# Mutations at the interface of a minibinder and an HPP family protein

The target is an HPP family protein from Alteromonadaceae, possibly a single domain of it.

Target sequence: MYTATDLMTTELNALSLKASIFDAIQLSKDNNIRNIPVVDDQGHLLGVISQKSLFNKTMHMLALYGTEYSVKLEQETSVKEVLETDYLTAQESTSLDDIIPLFKGNNHGCLPVIDADNKLKGFITSGNFVDFCERLLLNNQLITSPAV

Starting minibinder, 75 residues: MSRSREERIDELAEAVVGFLINPDLVEEVAKRLRSEEEVERFAERLEELAAGDPELAGKAEEYRRRVIEAFRARQ

Co-folded model of the target and the binder:
Amino acid sequence: MYTATDLMTTELNALSLKASIFDAIQLSKDNNIRNIPVVDDQGHLLGVISQKSLFNKTMHMLALYGTEYSVKLEQETSVKEVLETDYLTAQESTSLDDIIPLFKGNNHGCLPVIDADNKLKGFITSGNFVDFCERLLLNNQLITSPAV
Amino acid sequence: MSRSREERIDELAEAVVGFLINPDLVEEVAKRLRSEEEVERFAERLEELAAGDPELAGKAEEYRRRVIEAFRARQ
């Protein structure tokens, strides 16, 4: 049946703890992504950065620094300050039936997929569900339509 | 140091553009607005900033409706 591997994105735009919030904002903007996984040098999942957290941090820094707020301050601010660790995860073998409640229960709009060693293998977002639904509809049309 | 009401709202709109007018931020924006007058100024500024990019302009138009709804729901 369907599992996490059928939904997940495997081309990951991950950051390390050495990254700044400037790096995270740029990666999010350049790739139009809403959630960025953070991994260690061995690929273990350390946390997630959401656009919501980046936005809230930006607004907080604007309030603190006013006209002194700058790109340099973003470059000097570690992603550790916006790292979220209170997310649910799935494994590659997790069935679609189990993924749906995990995703709905995880108010973050993302579901990291990890292996038994906590290494990041994939990432599931709302876009992945949309893409999966499109594939199901296409397959249903091919099954129910006359051959060529 | 002191920021005017208008500057605060304009900074909010500028930040939202920086995140490509992401609809996931609607609730966070609504939390930072204090009146329907502030919502209207935010929406006007957002539309001004987005005018040069047709994709962002479409997002900004929808954003006005969503932020107004989120703001009123919080009242």
């Amino acid at each position: 049946m369907y599992t996490a591997t059928d939904l997940m994105t495997t081309e990951l735009n991950a950051l390390s703890l050495k990254a700044s919030i400037f790096d995270a904002i740029q990666l999010s903007k350049d790739n139009n992504i809403r959630n960025i996984p953070v991994v260690d040098d061995q690929g273990h999942l350390l946390g997630v950065i959401s656009q919501k957290s980046l936005f809230n941090k930006t607004m907080h820094m604007l309030a603190l620094y006013g006209t002194e707020y700058s790109v340099k301050l973003e470059q000097e601010t570690s992603v550790k300050e916006v790292l979220e660790t209170d997310y649910l995860t799935a494994q590659e073998s997790t069935s679609l039936d189990d993924i749906i409640p995990l995703f709905k229960g995880n108010n973050h709009g993302c579901l990291p997929v990890i292996d038994a060693d906590n290494k990041l293998k994939g990432f599931i977002t709302s876009g992945n569900f949309v893409d999966f639904c499109e594939r199901l509809l296409l397959n249903n049309q091919l099954i129910t339509s006359p051959a060529v | 140091m002191s920021r005017s009401r208008e500057e605060r709202i304009d900074e909010l709109a500028e930040a939202v553009v920086g995140f490509l007018i992401n609809p996931d931020l609607v609730e966070e924006v609504a939390k930072r607005l204090r009146s329907e007058e502030e919502v209207e100024r935010f929406a006007e500024r957002l539309e001004e900033l987005a005018a040069g990019d047709p994709e962002l302009a479409g997002k900004a138009e929808e954003y006005r409706r969503r932020v107004i709804e989120a703001f009123r729901a919080r009242q």

The binder engages the target through its first two helices and the loop between them. Binder Leu12, Ala15, Val16, Phe19, Leu25 and Glu28 surround target Phe55, while binder Asp24 forms a salt bridge with target Arg34. All structures and binding outcomes here are computational predictions, and none has been measured.

Each variant is made from and compared with the template, the best design up to that point. Mutations always refer to the binder.

## The face around target Phe55

The first variant is F19W/N22T/L25K. Binder Phe19 packs against target Ile25, Gln51, Leu54 and Phe55, Asn22 hydrogen-bonds to target Arg34 and Gln51, and Leu25 touches target Lys52 and Phe55. Predicted affinity decreases sharply, and no reliable pose emerges. A larger ring at 19 and a charge beside target Phe55 could each disrupt packing, but their effects cannot be separated.

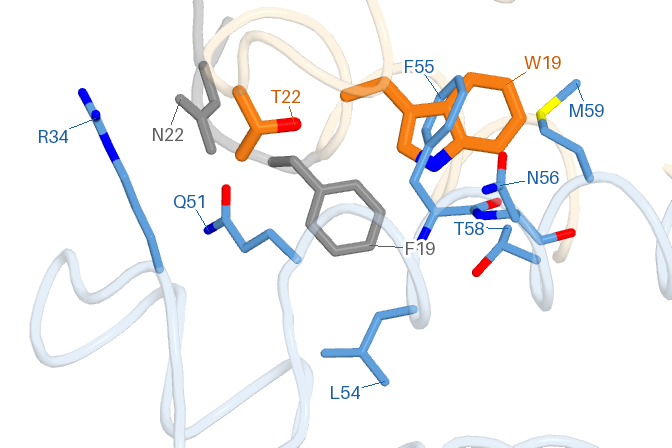
F19W/N22T overlaid on the template's pose near target Arg34, Gln51 and Phe55, with old side chains gray, new ones orange and target residues blue. In every panel, a dashed line is a polar contact in that particular model; a bond that most other predictions lack is treated as absent in the text.

E28Q/V29H/R32W alters helix 2, where Glu28 and Arg32 hydrogen-bond to target Asn56 and Val29 grazes target Phe55. The variant is predicted to destabilize the complex severely. No dependable pose is found; crowding by histidine and tryptophan is one possible cause.

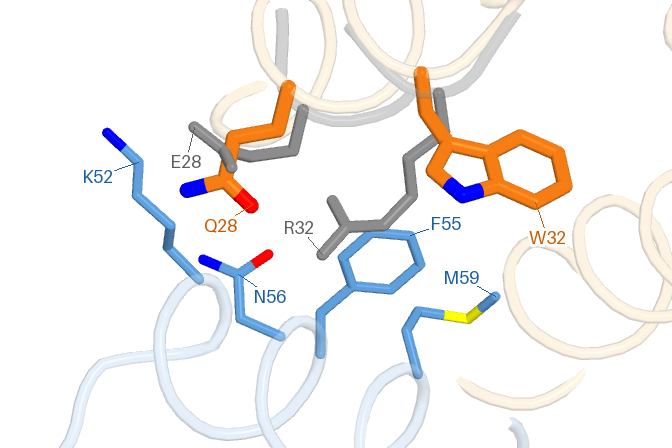
E28Q/R32W overlaid on the template's pose near target Phe55, Asn56 and Met59.

## The loop and helix 1

In V17A/L20G/E62D, only Leu20 has a steady partner to begin with, target Lys29. The set is predicted to be neutral, and the template stays. Gly20 gives up that contact, while binder Arg3 gains a hydrogen bond to the backbone of target Leu62. The leucine appears dispensable.

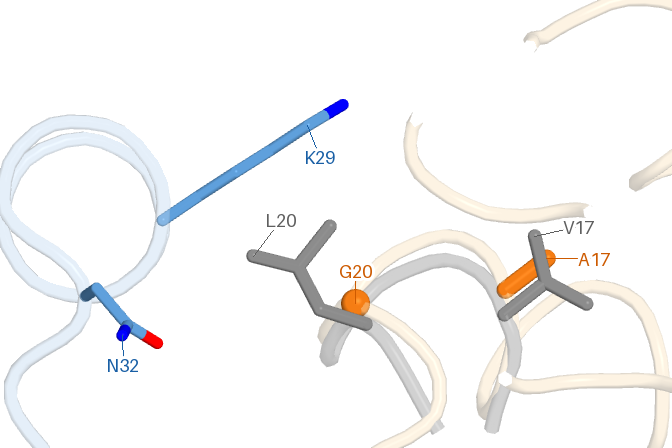
L20G/V17A with target Lys29 and Asn32.

G18Y/F19G/L20G replaces Gly18 and Leu20, both near target Lys29, and Phe19, which lies against target Ile25, Leu54 and Phe55. It ranks far worse. The binder adopts another pose, with Tyr18 on target Gln51 and Phe55. Because L20G was tolerated before, the likelier causes are the missing ring at 19 or the added one at 18.

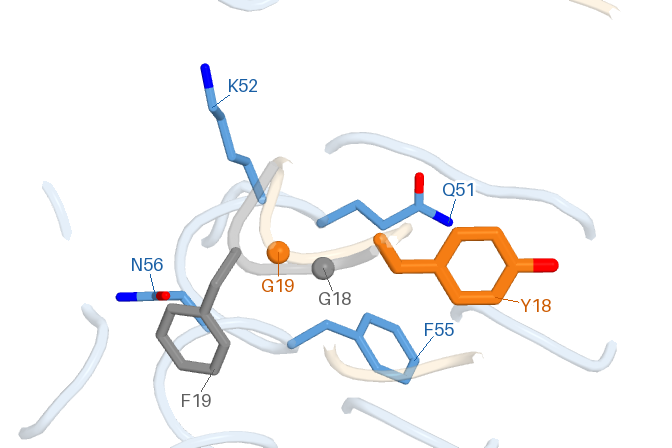
F19G/G18Y near target Gln51 and Phe55, with the old binder overlaid on the new pose.

R8H/G18K/L20G again changes the two residues near target Lys29, along with Arg8, which has no steady contact. It is expected to enhance affinity and becomes the template. Lys18 packs on target Ile25 and forms a salt bridge with target Glu74, and His8 brushes target Met59. Binder Glu11 gains a hydrogen bond to target Thr67, while Glu28 loses its bond to target Asn56. The new charge pair is a plausible source of the gain, although it is not tested alone.

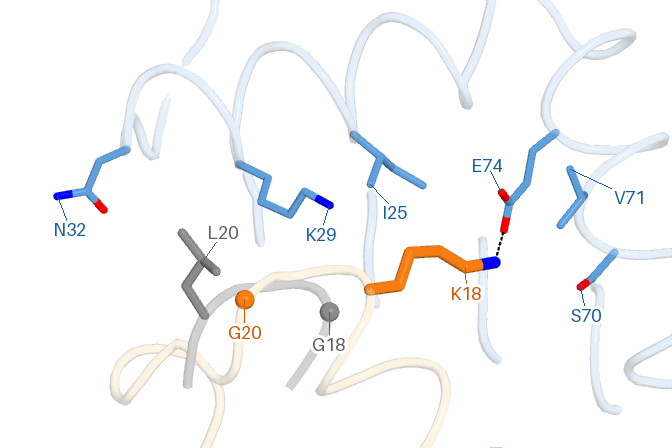
G18K/L20G with target Ile25, Lys29 and Glu74.

Next comes E11N/K31G/E47R. Glu11 touches target Leu62 and hydrogen-bonds to target Thr67, whereas Lys31 and Glu47 have no steady partners. Predicted affinity increases, and this variant takes over as the template. Asn11 keeps only the Leu62 contact, and binder Lys18 and Asn22 lose contacts with target Ile25 and Gln51, respectively. These changes do not explain the improvement.

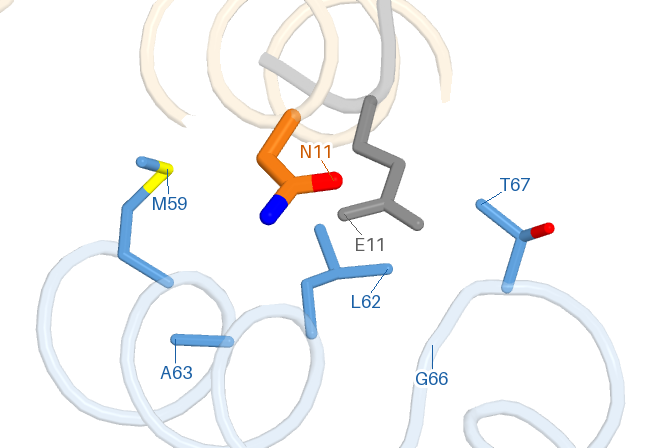
E11N with target Leu62 and Thr67.

S4A/L12A/R34E shortens Leu12, which packs on target Phe55 and Met59, and changes two binder residues without steady contacts. Predicted affinity is essentially unchanged, so the template is kept. Ala12 retains Met59, which binder Asn11 now also touches. Contact between position 12 and target Phe55 seems not to be essential.

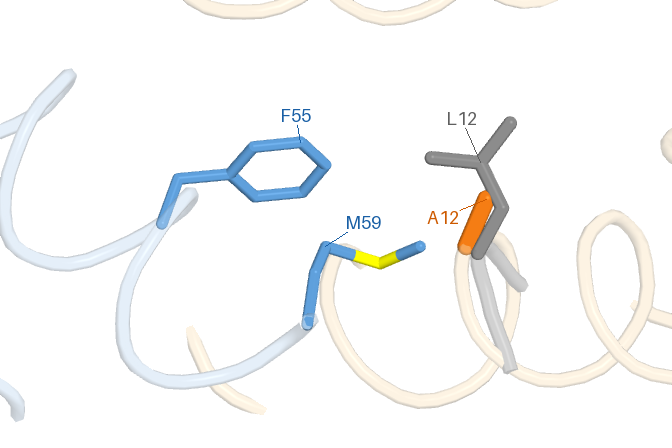
L12A with target Phe55 and Met59.

## Polar contacts around the hydrophobic patch

D24E/L25I/E28Y changes Asp24, the partner of target Arg34, and Leu25 and Glu28, both on target Phe55. The combination is predicted to be deleterious. Ile25 preserves the packing and Tyr28 hydrogen-bonds to target Asn56, but binder Arg32 loses its own bond to Asn56 and Glu24 forms no salt bridge. The longer acid may be poorly placed for target Arg34.

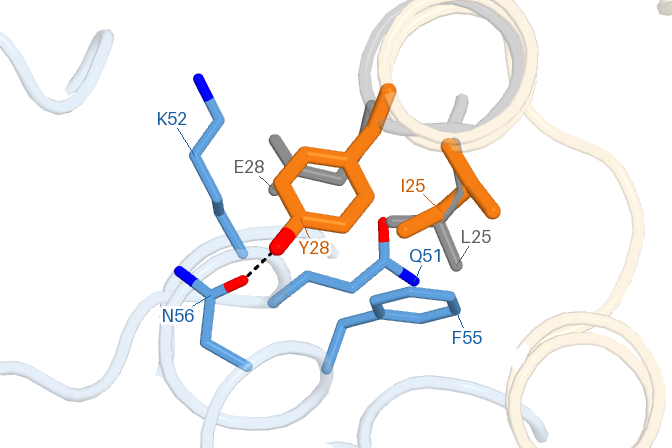
E28Y/L25I with target Gln51, Phe55 and Asn56.

L12I/K18R/L25D replaces Leu12 and Leu25, both on target Phe55, and Lys18, which in this template bonds to target Ser70 and Glu74. The variant ranks worse. Arg18 keeps the salt bridge but trades the Ser70 hydrogen bond for packing on target Val71, and Ile12 touches only target Met59. Asp25 puts a carboxylate against the Phe55 ring, which probably costs favorable hydration.

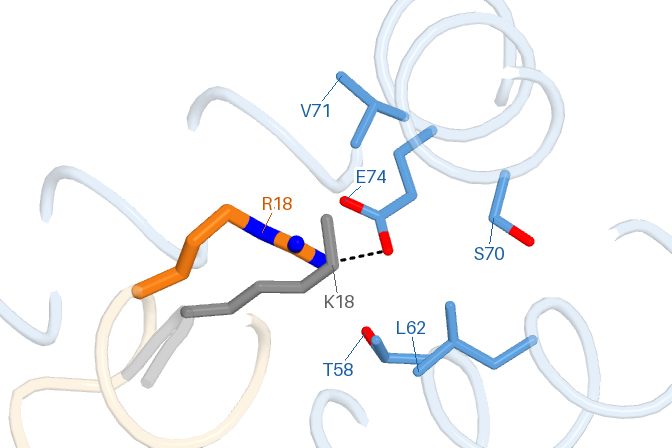
K18R with target Ser70, Val71 and Glu74.

H8R/N11E/I21L restores two starting residues and alters Ile21, which has no steady contact. His8 grazes target Met59, and Asn11 rests on target Leu62. The variant is expected to reduce affinity. Glu11 still touches Leu62, Arg8 has no steady partner, and hydrogen bonds appear elsewhere, so the contacts offer little explanation. The result is compatible with a preference for His8 or Asn11.

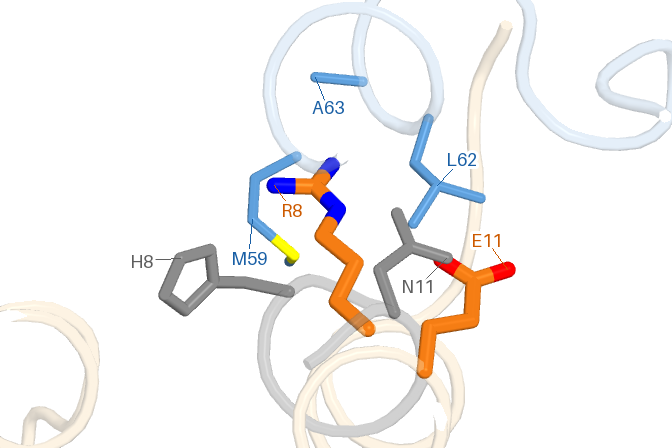
N11E/H8R with target Met59 and Leu62.

F19G/D24A/R32K changes Phe19 on the target's hydrophobic patch, Asp24 on target Arg34 and Arg32 on target Asn56. Predicted affinity decreases steeply, and the binder has no credible pose. Removing an aromatic anchor together with a salt bridge probably leaves too little to position it.

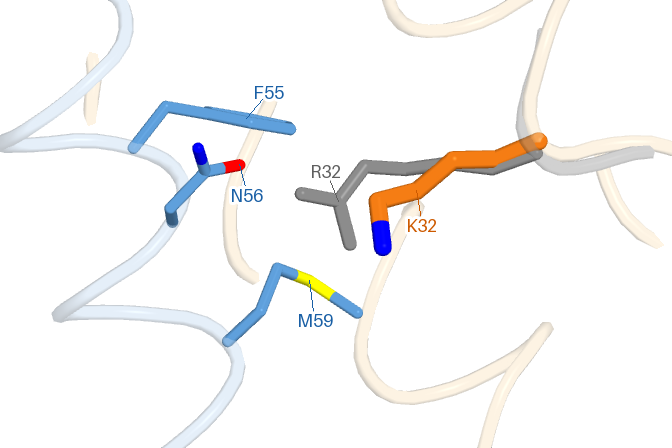
R32K overlaid on the template's pose near target Phe55, Asn56 and Met59.

## Side chains flanking target Phe55 and Met59

L12D/V16L/L25R replaces three nonpolar residues that all touch target Phe55. It is predicted to be strongly deleterious. The pose changes, leaving Asp12 and Leu16 without steady contacts and Arg25 on target Ala63. The hydrophobic patch likely cannot accommodate the two charges.

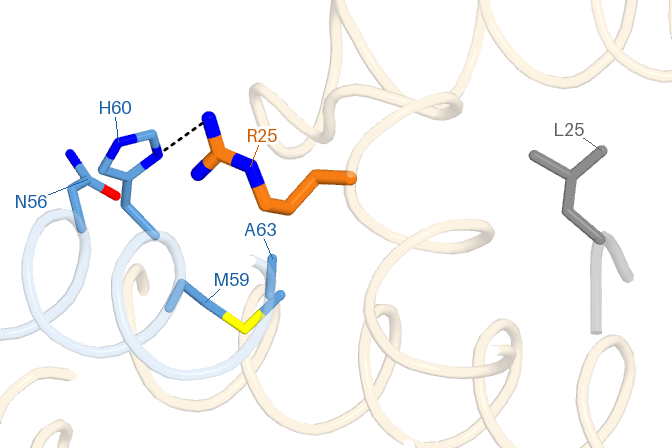
L25R near target Met59 and Ala63, with the old binder overlaid on the new pose.

V16T/L25V/E28D makes subtler changes to Val16, Leu25 and Glu28, each in contact with target Phe55. It is predicted to destabilize the complex. Thr16 only skims the ring, Val25 retains just a faint contact with target Gln51, and Asp28 packs on target Lys52 instead. Shorter or more polar side chains apparently cover Phe55 less well.

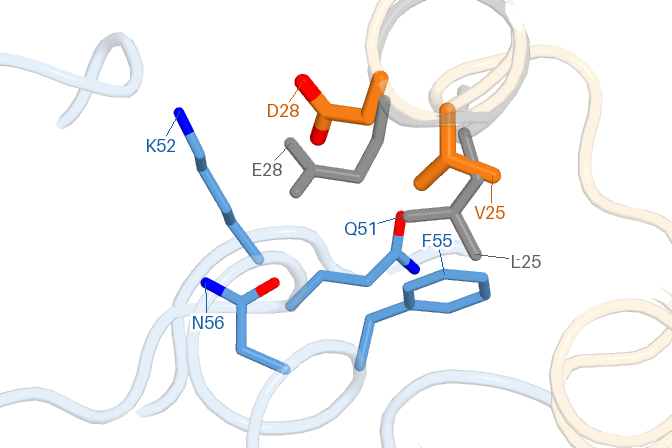
E28D/L25V with target Gln51, Lys52 and Phe55.

In L12M/K18R/R32Y, the outgoing residues contact target Phe55 and Met59 (Leu12), Ser70 and Glu74 (Lys18), and Asn56 (Arg32). Predicted affinity decreases. Tyr32 keeps the hydrogen bond and adds packing on Phe55 and Met59, while Met12 touches only Met59. Arg18 again holds Glu74 without bonding to Ser70, suggesting that lysine fits better, though neither arginine variant isolates the change.

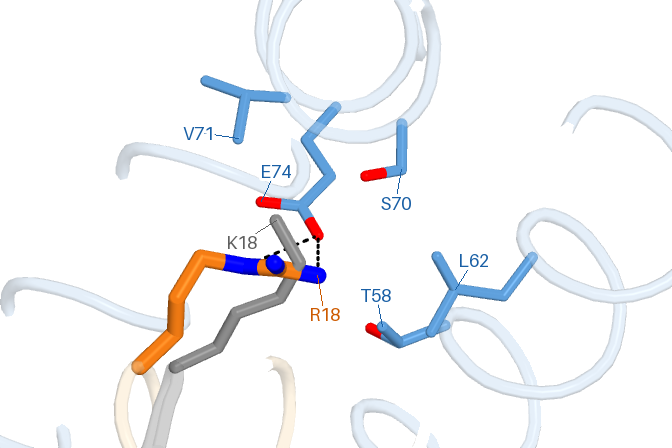
K18R with target Ser70, Val71 and Glu74.

L12M/K18N/N22L changes the same Leu12 and Lys18, plus Asn22, now in only slight contact with target Asn32 and Gln51. The variant ranks much worse. Asn18 makes a backbone hydrogen bond to target Lys29 but no longer engages target Ser70 or Glu74. Leu22 packs on target Gln51, which binder Phe19 and Leu25 release. Losing the salt bridge may explain why the predicted penalty exceeds those of the Arg18 variants.

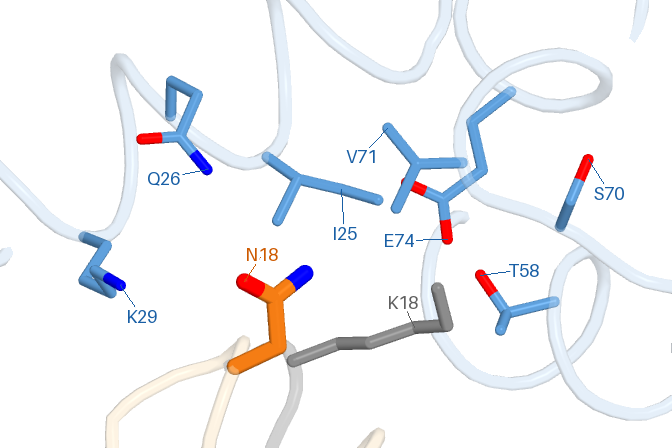
K18N with target Lys29, Ser70 and Glu74.

L12V/V16L/N22E alters Leu12 and Val16 on target Phe55, and the lightly engaged Asn22. It is expected to reduce affinity. Glu22 gains a salt bridge with target Arg34, but Val12 leaves Phe55 and Leu16 scarcely touches it. Since alanine was tolerated at 12, a poor fit at 16 is a reasonable suspect.

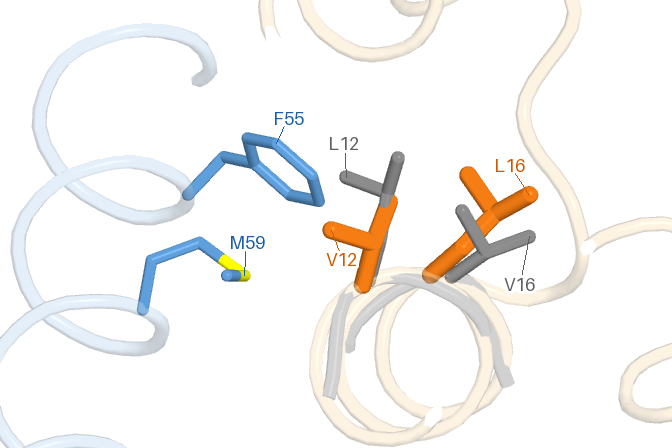
L12V/V16L with target Phe55 and Met59.

## The rim near target Thr58 and Leu62

N11L/G20L/I68L replaces Asn11 on target Leu62, Gly20 near target Lys29, and Ile68, which has no steady contact. This set is predicted to be deleterious. The leucines at 11 and 20 pack on Leu62 and Lys29, while binder Phe19 loses target Gln51. Added hydrophobic bulk at the rim may shift the central packing.

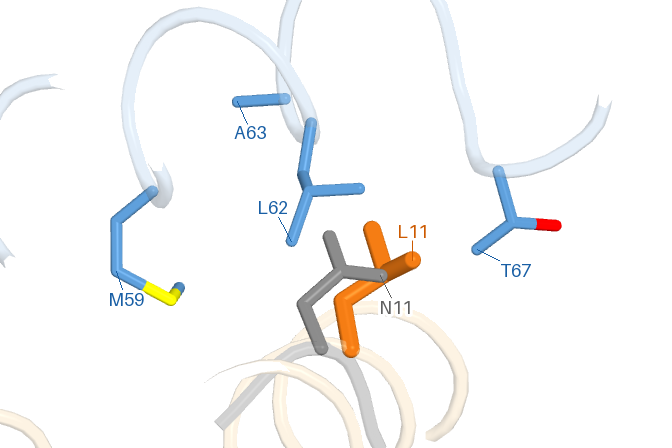
N11L with target Met59, Leu62 and Thr67.

A15L/E28A/R32E changes Ala15 and Glu28, both on target Phe55, and Arg32, bonded to target Asn56. It ranks worse. Leu15 extends to target Thr58 and Met59, and Ala28 stays on Phe55, but Glu32 lacks the hydrogen bond. Binder Leu12, Phe19 and Leu25 each lose a contact, as though the larger residue at 15 displaces its neighbors.

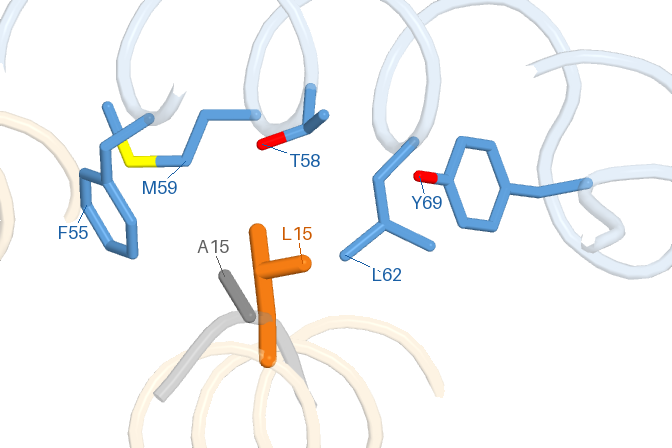
A15L with target Phe55, Thr58 and Met59.

## What the predictions favor

The best design carries R8H/E11N/G18K/L20G/K31G/E47R. It ranks far better than the starting design and has a confidently predicted interface.

Final sequence: MSRSREEHIDNLAEAVVKFGINPDLVEEVAGRLRSEEEVERFAERLRELAAGDPELAGKAEEYRRRVIEAFRARQ

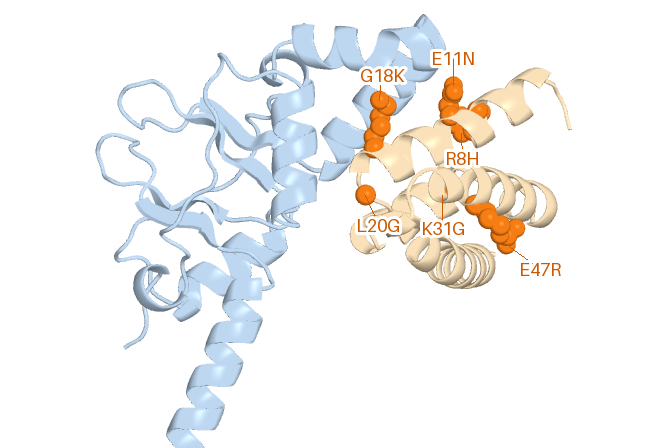
The final complex, with the target pale blue, the binder pale orange and side chains that differ from the start as orange spheres.

Because the mutations come in groups, preferences at single positions remain inferences. The predictions favor a close hydrophobic fit around target Phe55: phenylalanine at binder position 19, small alanine at 15, valine at 16 and leucine at 25, with Glu28 long enough to lie against the ring. Position 12 touches target Met59 and accepts either leucine or alanine.

Around this patch, they favor binder Lys18 for target Ser70 and Glu74, Asp24 for target Arg34, and Arg32 for target Asn56. Asparagine at 11 and glycine at 20 suffice at the rim.

The models argue against replacing Phe19, placing charges at 12 or 25, and removing the positive charge at 18. Extra bulk or an added contact brings no predicted benefit when existing packing and polar bonds are lost with it.